The target was the UPF0102 protein F4X65_08335 from Chloroflexota.

Target sequence: MAKSRVQLGKRGEDLAAGFLRSAGCDILTANYRCPWGEIDLVARDGEELAFVEVRTRRSVAYGSPQESITRRKAGNLVATAQHFLQNHEPFEVDLANACKVSNEIQWRIDLVSICLTKGSGSPQIDHIKYAVQS

Starting nanobody, numbered sequentially along the chain: QVQLQESGGGLVEAGGSLRLSCLGSGLISSLIVMGWFRQAPGKEREFVASIFLSDDVTNYADSVKGRFTISRDNAKNTVYLQMSSLKPEDTAVYYCAGLGKTGGDVWGQGTQVTVSS

The two are predicted to dock like this:
């Protein structure tokens, strides 16, 4: 039975979270939403907060151009990250302090691209740090 | 601080057009995105359209694509929502909103749009 797009996205987010944890990140929140957009994962990577966009697909046939983030999506991600930074809950105060340099929280936007292969092979996961740069 | 004031709401016949204005005052340069939301009686507030202030990239809800256009005039610190081909289902209170780099969301008080059959 073919999996739905919702189940594919959920599997991709689970794989991305596992990958990030194995790389030493703490996953703080999934599916953060605000009026301006959504962030798939919010993770602590040492002294930085990483706001992570997750992309999942079943084939590599159409290649790397789909690995970039459009200007529209980049804007939505920035807006949603800023919303998170201004509205994080008190239980995350320890996190905010751990991620500060001086008086500002250090943060970035990353892309985790997951390609699920047919068969029993391991998924291909690419982590692109600072996927939205000024 | 930024304050937002909507205007241009009113009663209009189905198929008609209306332009809403959102005048910003204060530190408008502190906003990264502005947009329009609407709330019909008994429903949740929903996104209508947005415009990013750095590059004028726009987004629209599917229900209004092709009928509504968001735009802005930097000299007047004003964001517009041009509404055409209006339907009774567009009846709602329309809110202007903005998101600041360091402040939270800023919301106007809303303007009523009523589309009669």
């Amino acid at each position: 039975m073919a999996k739905s797009r919702v189940q594919l996205g959920k599997r991709g987010e689970d794989l991305a979270a596992g990958f990030l944890r194995s790389a030493g990140c703490d996953i703080l929140t999934a599916n953060y939403r605000c009026p301006w957009g959504e962030i798939d994962l919010v993770a602590r990577d040492g002294e930085e907060l990483a706001f992570v966009e997750v992309r999942t697909r079943r084939s590599v046939a159409y290649g790397s151009p789909q690995e970039s983030i459009t200007r529209r999506k980049a804007g939505n991600l920035v807006a949603t990250a800023q919303h998170f930074l201004q509205n994080h809950e008190p239980f995350e105060v320890d996190l905010a302090n751990a991620c500060k340099v001086s008086n500002e929280i250090q943060w970035r936007i990353d892309l985790v691209s997951i390609c699920l292969t047919k068969g029993s092979g391991s998924p291909q996961i690419d982590h692109i740090k600072y996927a939205v740069q000024s | 601080q930024v304050q937002l004031q909507e205007s241009g709401g009113g009663l209009v016949e189905a198929g008609g057009s209306l332009r809403l204005s959102c005048l910003g005052s204060g530190l408008i340069s502190s906003l990264i995105v502005m947009g329009w939301f609407r709330q019909a009686p008994g429903k949740e507030r929903e996104f209508v359209a947005s415009i990013f202030l750095s590059d004028d990239v726009t987004n629209y809800a599917d229900s209004v694509k092709g009928r509504f256009t968001i735009s802005r005039d930097n000299a007047k610190n004003t964001v517009y929502l041009q509404m055409s081909s209006l339907k009774p289902e567009d009846t709602a209170v329309y809110y202007c909103a903005g998101l600041g780099k360091t402040g939270g969301d800023v919301w106007g008080q809303g303007t009523q749009v009523t589309v009669s059959s």

Every structure and change in binding described here was predicted by computer, not measured.

## Trial 1: N59D

We began with N59D in the binder's CDR2, and predicted affinity increased sharply. The asparagine had rested against the target's R72 and hydrogen-bonded to it. Aspartate kept the packing, formed a salt bridge with R72 and added a hydrogen bond to the target's N76. Placing a negative charge beside the arginine, with almost no change in size, probably explained the gain. This became the best design so far.

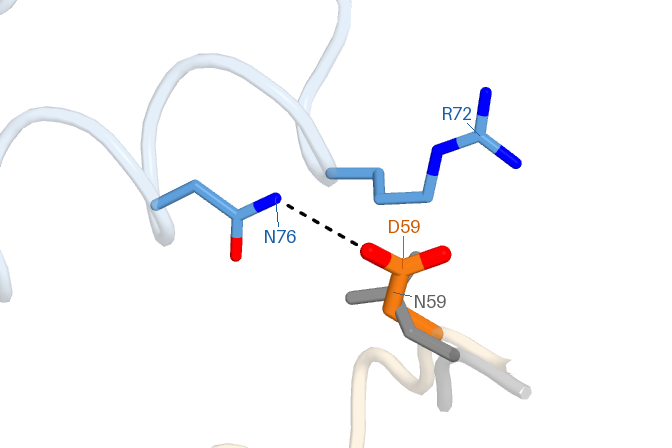
N59D near the target's R72 and N76, with the old side chain gray, the new one orange and target residues blue. Throughout, dashed lines are the polar contacts of just the one model drawn; the discussion ignores those that don't recur across predictions.

## Trial 2: F52N

With F52N, also in CDR2, computed binding went down steeply. The phenylalanine had lain across the target's G75 and A79, whose small size can leave room for a ring on a helix surface. The shorter, polar asparagine only grazed G75, and the binder's I32 lost its packing against the target's Q82. We kept F52.

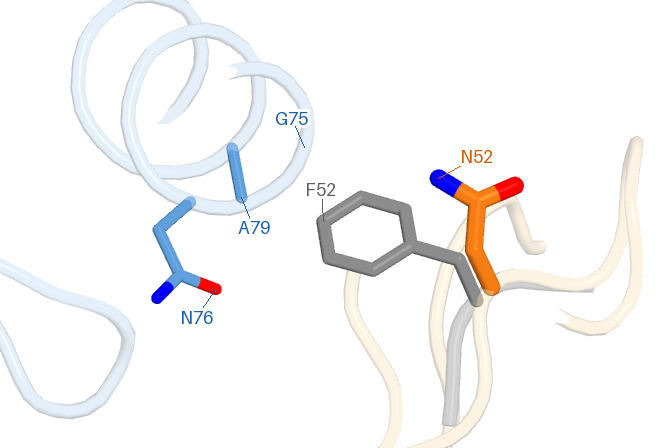
F52N with the target's G75, N76 and A79.

## Trial 3: G35Q+F52T

Predicted affinity was far lower for G35Q+F52T, and the model could not place the binder reliably. Threonine removed the ring from the target's G75 and A79, while glutamine added bulk in CDR1 where glycine had just brushed the target's W36. Either could have been responsible, and neither was kept.

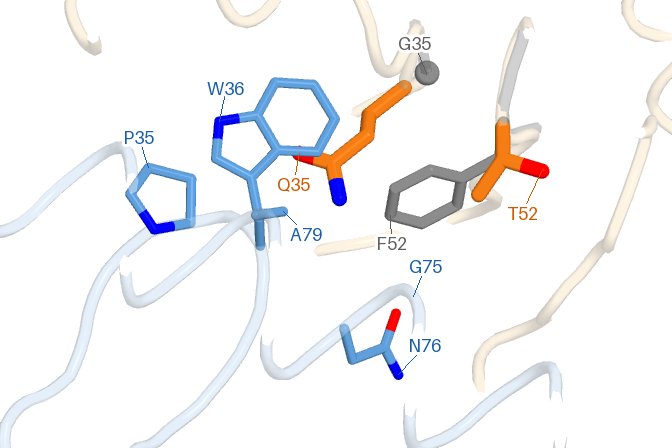
G35Q+F52T laid onto the earlier design's pose, with the target's P35, W36, G75, N76 and A79.

## Trial 4: L99R

In CDR3, L99R brought a large decrease in predicted affinity. The leucine had nestled against the target's W36, A79 and H83. The variant had no trustworthy pose, but a long, charged side chain plausibly fitted poorly into this largely nonpolar patch. Leucine stayed.

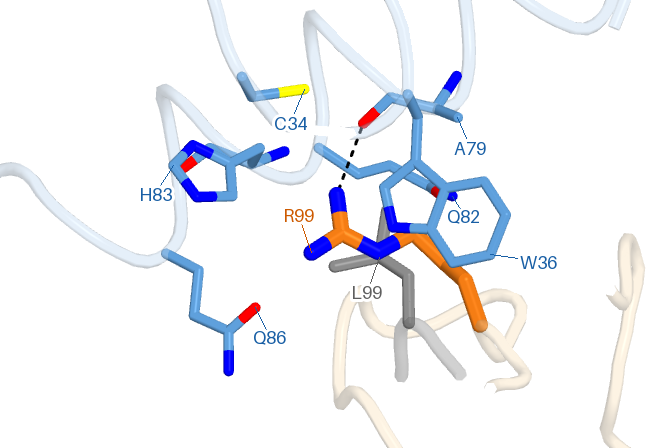
L99R with the target's C34, W36, A79, Q82, H83 and Q86.

## Trial 5: V57Y+K101Y

For V57Y+K101Y, computed binding went down a long way. V57 in CDR2 had leaned on the target's R71 and R72, while K101 in CDR3 had only skimmed Q82 and Q86. With no dependable structure for the variant, we could not tell which tyrosine was the trouble, and the pair was set aside.

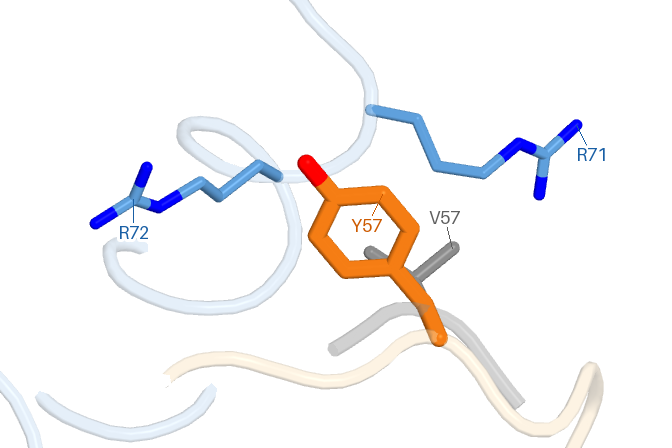
V57Y with the target's R71 and R72.

## Trial 6: F52W

F52W left predicted affinity much lower. Tryptophan still touched the target's G75 and reached R71 and V78, but it gave up A79, and the binder's I32 again lost Q82. The larger ring seemed to sit differently on the helix and unsettle its neighbor, so being aromatic was not enough. Phenylalanine remained.

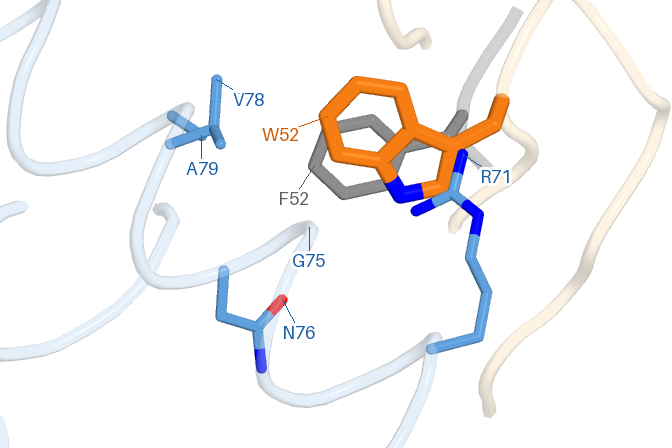
F52W with the target's R71, G75, N76, V78 and A79.

## Trial 7: I32L+K101R

Predicted affinity increased with I32L+K101R. In CDR1, leucine preserved isoleucine's contacts with the target's A79 and Q82 and extended to V78, perhaps because it branches farther from the backbone. R101 made a backbone hydrogen bond to the target's Q86, which lysine had scarcely reached in the best design so far. The two contributions could not be separated, and both substitutions were carried forward.

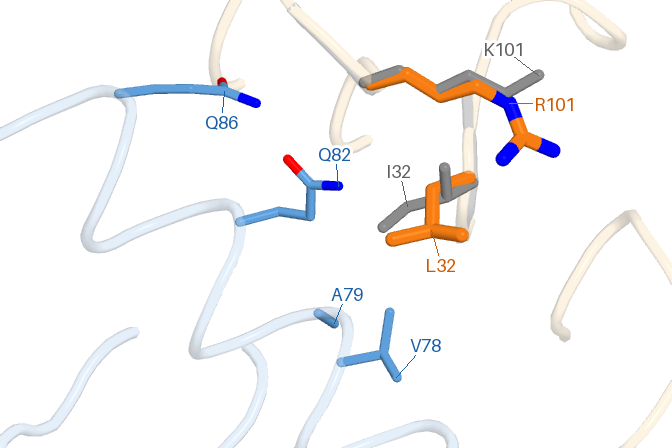
I32L+K101R with the target's V78, A79, Q82 and Q86.

## Trial 8: V57Y+G103A+D105E

Computed binding went up with V57Y+G103A+D105E. Tyrosine lay against the target's R71 and R72, as valine had, and may have offered the arginines a broader surface. In CDR3, A103 made no lasting contact where glycine had brushed the target's Q86, and E105 kept aspartate's hydrogen bond to W36 but lost the one to H83. The binder's D59 also lost its bond to the target's N76.

These contacts did not readily explain the gain, but all three substitutions joined the best design so far. Since Y57 was tolerated here, K101Y became the likelier culprit in trial 5, although the surrounding sequence differed.

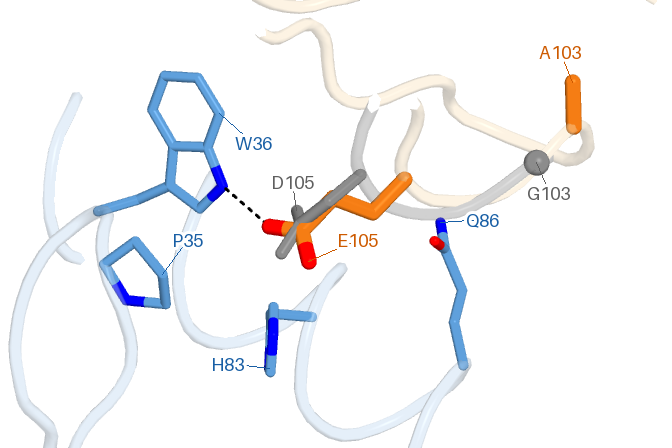
G103A and D105E with the target's P35, W36, H83 and Q86.

## Trial 9: L53S+D59N+E105D

L53S+D59N+E105D decreased predicted affinity. Position 53 in CDR2 had no stable target contact with either side chain. D105 regained the hydrogen bond to the target's H83, while N59 stayed against R72 but lost the salt bridge. Given trial 1, that missing charge was the most likely cause, though it was not isolated here. None of these substitutions was retained.

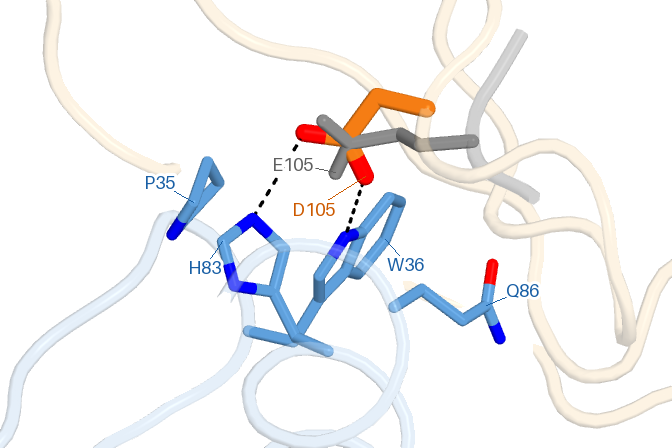
E105D with the target's P35, W36, H83 and Q86.

## Trial 10: Y57D+R101I

Predicted affinity was much lower with Y57D+R101I, and no convincing pose emerged. Aspartate might have seemed a natural partner for the target's R71 and R72, but it removed the ring that had rested on them. Isoleucine replaced an arginine that by now only grazed the target's Q82 and Q86. We could not apportion the loss, and both were dropped.

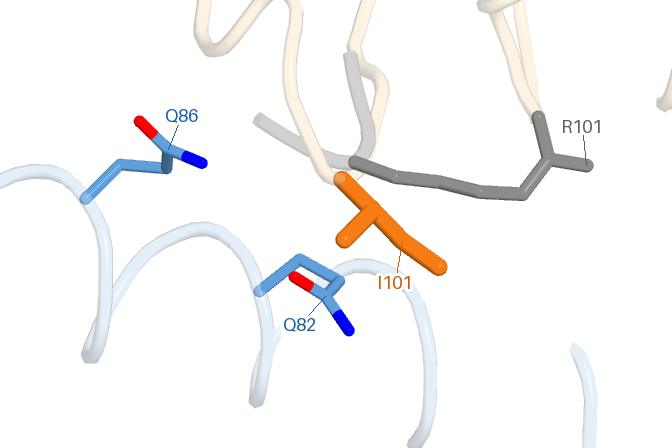
R101I with the target's Q82 and Q86.

## Trial 11: F52L

With F52L, computed binding went down markedly. Leucine lost the target's A79 and hardly met G75, much as asparagine had. A hydrophobic side chain alone was therefore insufficient, and the site appeared to need a flat ring of about phenylalanine's size. F52 was retained.

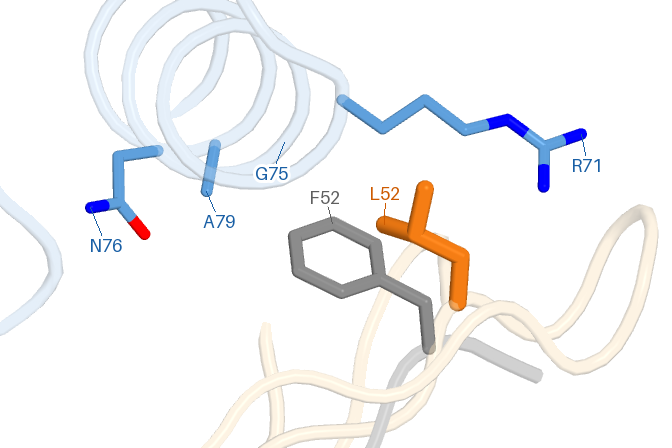
F52L with the target's R71, G75, N76 and A79.

## Trial 12: L99Q+G100S+R101L

The CDR3 substitutions L99Q+G100S+R101L produced a large decrease in predicted affinity. Q99 hydrogen-bonded to the target's W36 and packed against W36, Q82 and H83, but lost A79. S100 gave up glycine's backbone hydrogen bond to the target's Q86. Meanwhile, L101 settled against Q82 and bonded to Q86 through its backbone, and the binder's E105 gained a hydrogen bond to H83.

The new contacts apparently did not make up for losing a nonpolar side chain at 99, a flexible glycine at 100 or the arginine at 101. The best design so far was unchanged.

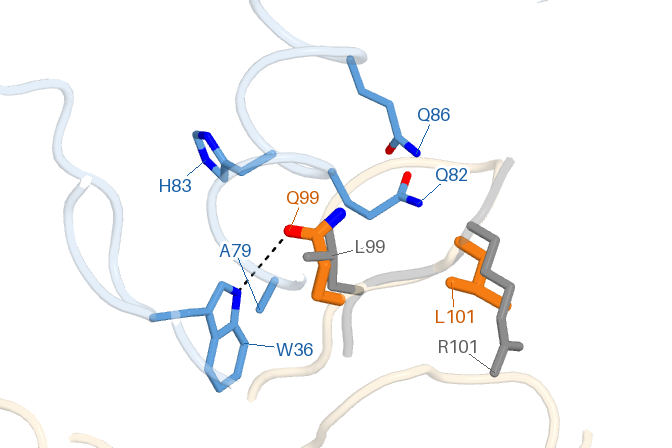
L99Q and R101L with the target's W36, A79, Q82, H83 and Q86.

## Trial 13: V33E+D55E+G104A

Computed binding went down heavily for V33E+D55E+G104A, and the binder's placement was uncertain. V33 in CDR1 had packed against the target's W36, D55 in CDR2 had formed a salt bridge with R71, and G104 in CDR3 had lightly touched Q86. A charge against the tryptophan was a plausible problem, but a longer acid at 55 or a stiffer CDR3 could also have mattered. All three were discarded.

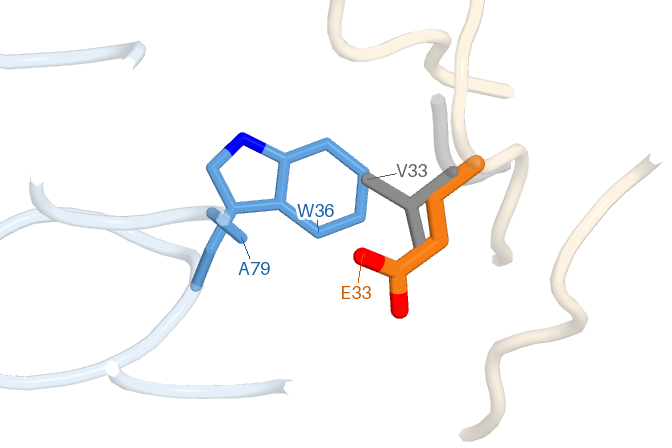
V33E laid onto the earlier design's pose, with the target's W36 and A79.

## Trial 14: L32F+F52Y

Predicted affinity was essentially unchanged by L32F+F52Y. F32 held on to the target's A79 and Q82 but lost V78. Y52 left A79, yet stayed against G75 and hydrogen-bonded to its backbone. Tyrosine's tolerance fitted the apparent preference for a ring of this size, although the two substitutions could have offset each other. We stayed with L32 and F52.

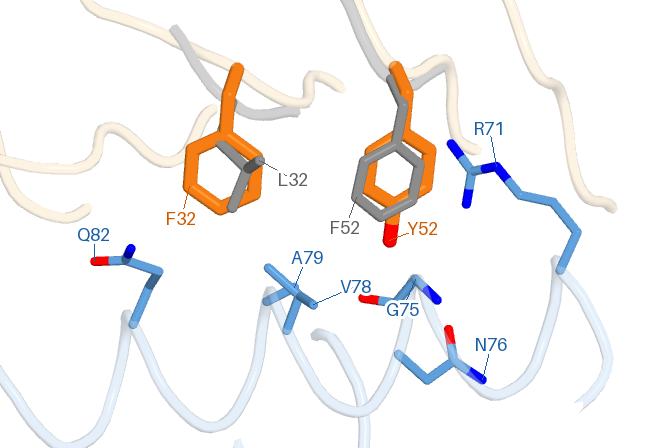
L32F+F52Y with the target's R71, G75, N76, V78, A79 and Q82.

## Trial 15: Y57E

Y57E gave a lower predicted affinity. Glutamate still lay against the target's R71 and R72 and added a salt bridge to R71. Nearby, the binder's T58 gained a backbone hydrogen bond to R72, and D59 recovered its bond to N76. The contacts alone did not explain the decline. Perhaps, with D55 and D59 already pairing with the arginines, another acid was worth less than a broad ring. Tyrosine was kept.

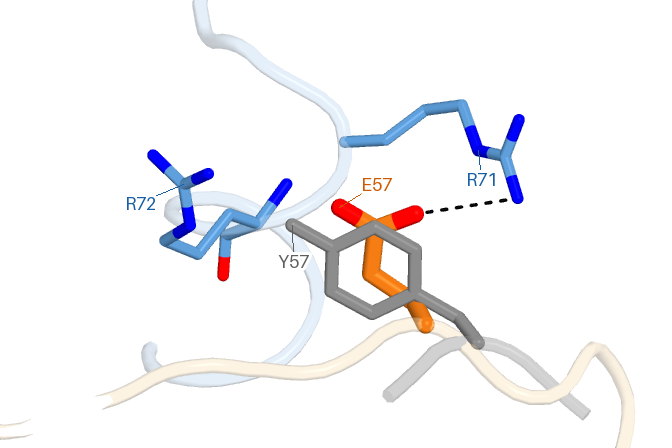
Y57E with the target's R71 and R72.

## Trial 16: L32R

With L32R, predicted affinity decreased greatly, and the model found no reliable pose. Leucine had covered the target's V78, A79 and Q82. Isoleucine and phenylalanine had also been accommodated here, so arginine's charge probably clashed with a site suited to nonpolar packing. L32 stayed.

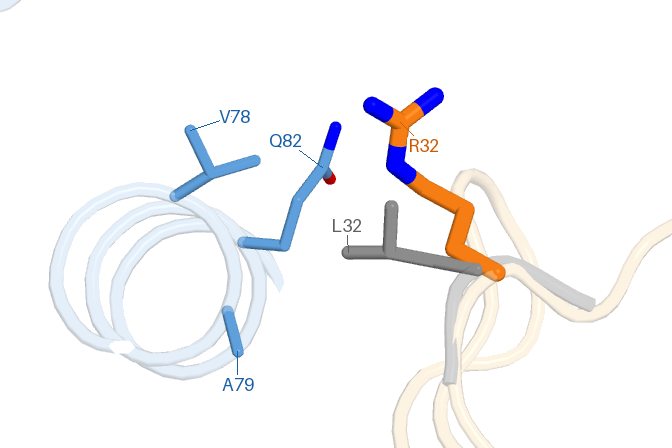
L32R laid onto the earlier design's pose, with the target's V78, A79 and Q82.

## What the target wants

The best design overall came from trial 8 and carried I32L+V57Y+N59D+K101R+G103A+D105E. Its predicted affinity was far higher than that of the starting nanobody, and its interface was modelled with moderate confidence.

Final sequence: QVQLQESGGGLVEAGGSLRLSCLGSGLISSLLVMGWFRQAPGKEREFVASIFLSDDYTDYADSVKGRFTISRDNAKNTVYLQMSSLKPEDTAVYYCAGLGRTAGEVWGQGTQVTVSS

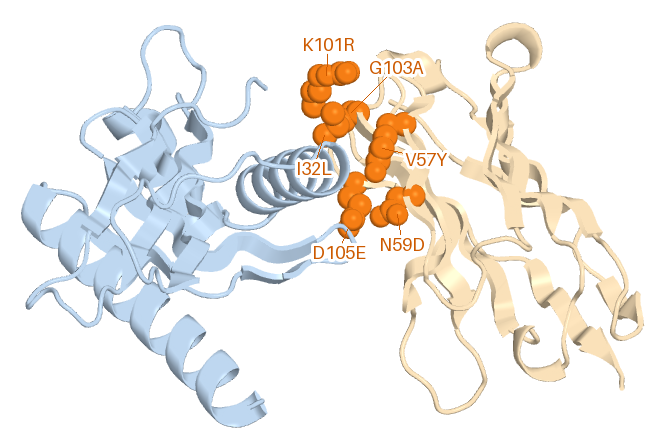
The whole final complex, with the target pale blue, the binder pale orange and side chains that differ from the start as orange spheres.

At the target's R71 and R72, the predictions favored short acids at binder positions 55 and 59, with tyrosine rather than another acid at 57. The evidence was clearest for D59, which improved computed binding on its own. Along the same target helix, they favored phenylalanine at 52 over G75 and A79, with tyrosine a possible alternative, and a nonpolar residue such as leucine at 32 against V78, A79 and Q82.

Around the target's P35 and W36, the favored design offered a hydrophobic surface made of V33, F37, A97, L99 and W107, of which only positions 33 and 99 were varied. Its E105 hydrogen-bonded to the target's W36, and the backbone of G100 to Q86. At 101, only designs with lysine or arginine fared well, although that position was never changed alone.

The predictions argued against smaller side chains or tryptophan at 52, arginine at 32 or 99 and, less certainly, a charge at 33. Above all, they favored preserving close nonpolar packing, since extra hydrogen bonds or a salt bridge did not reliably compensate for changing the side chains that supplied it.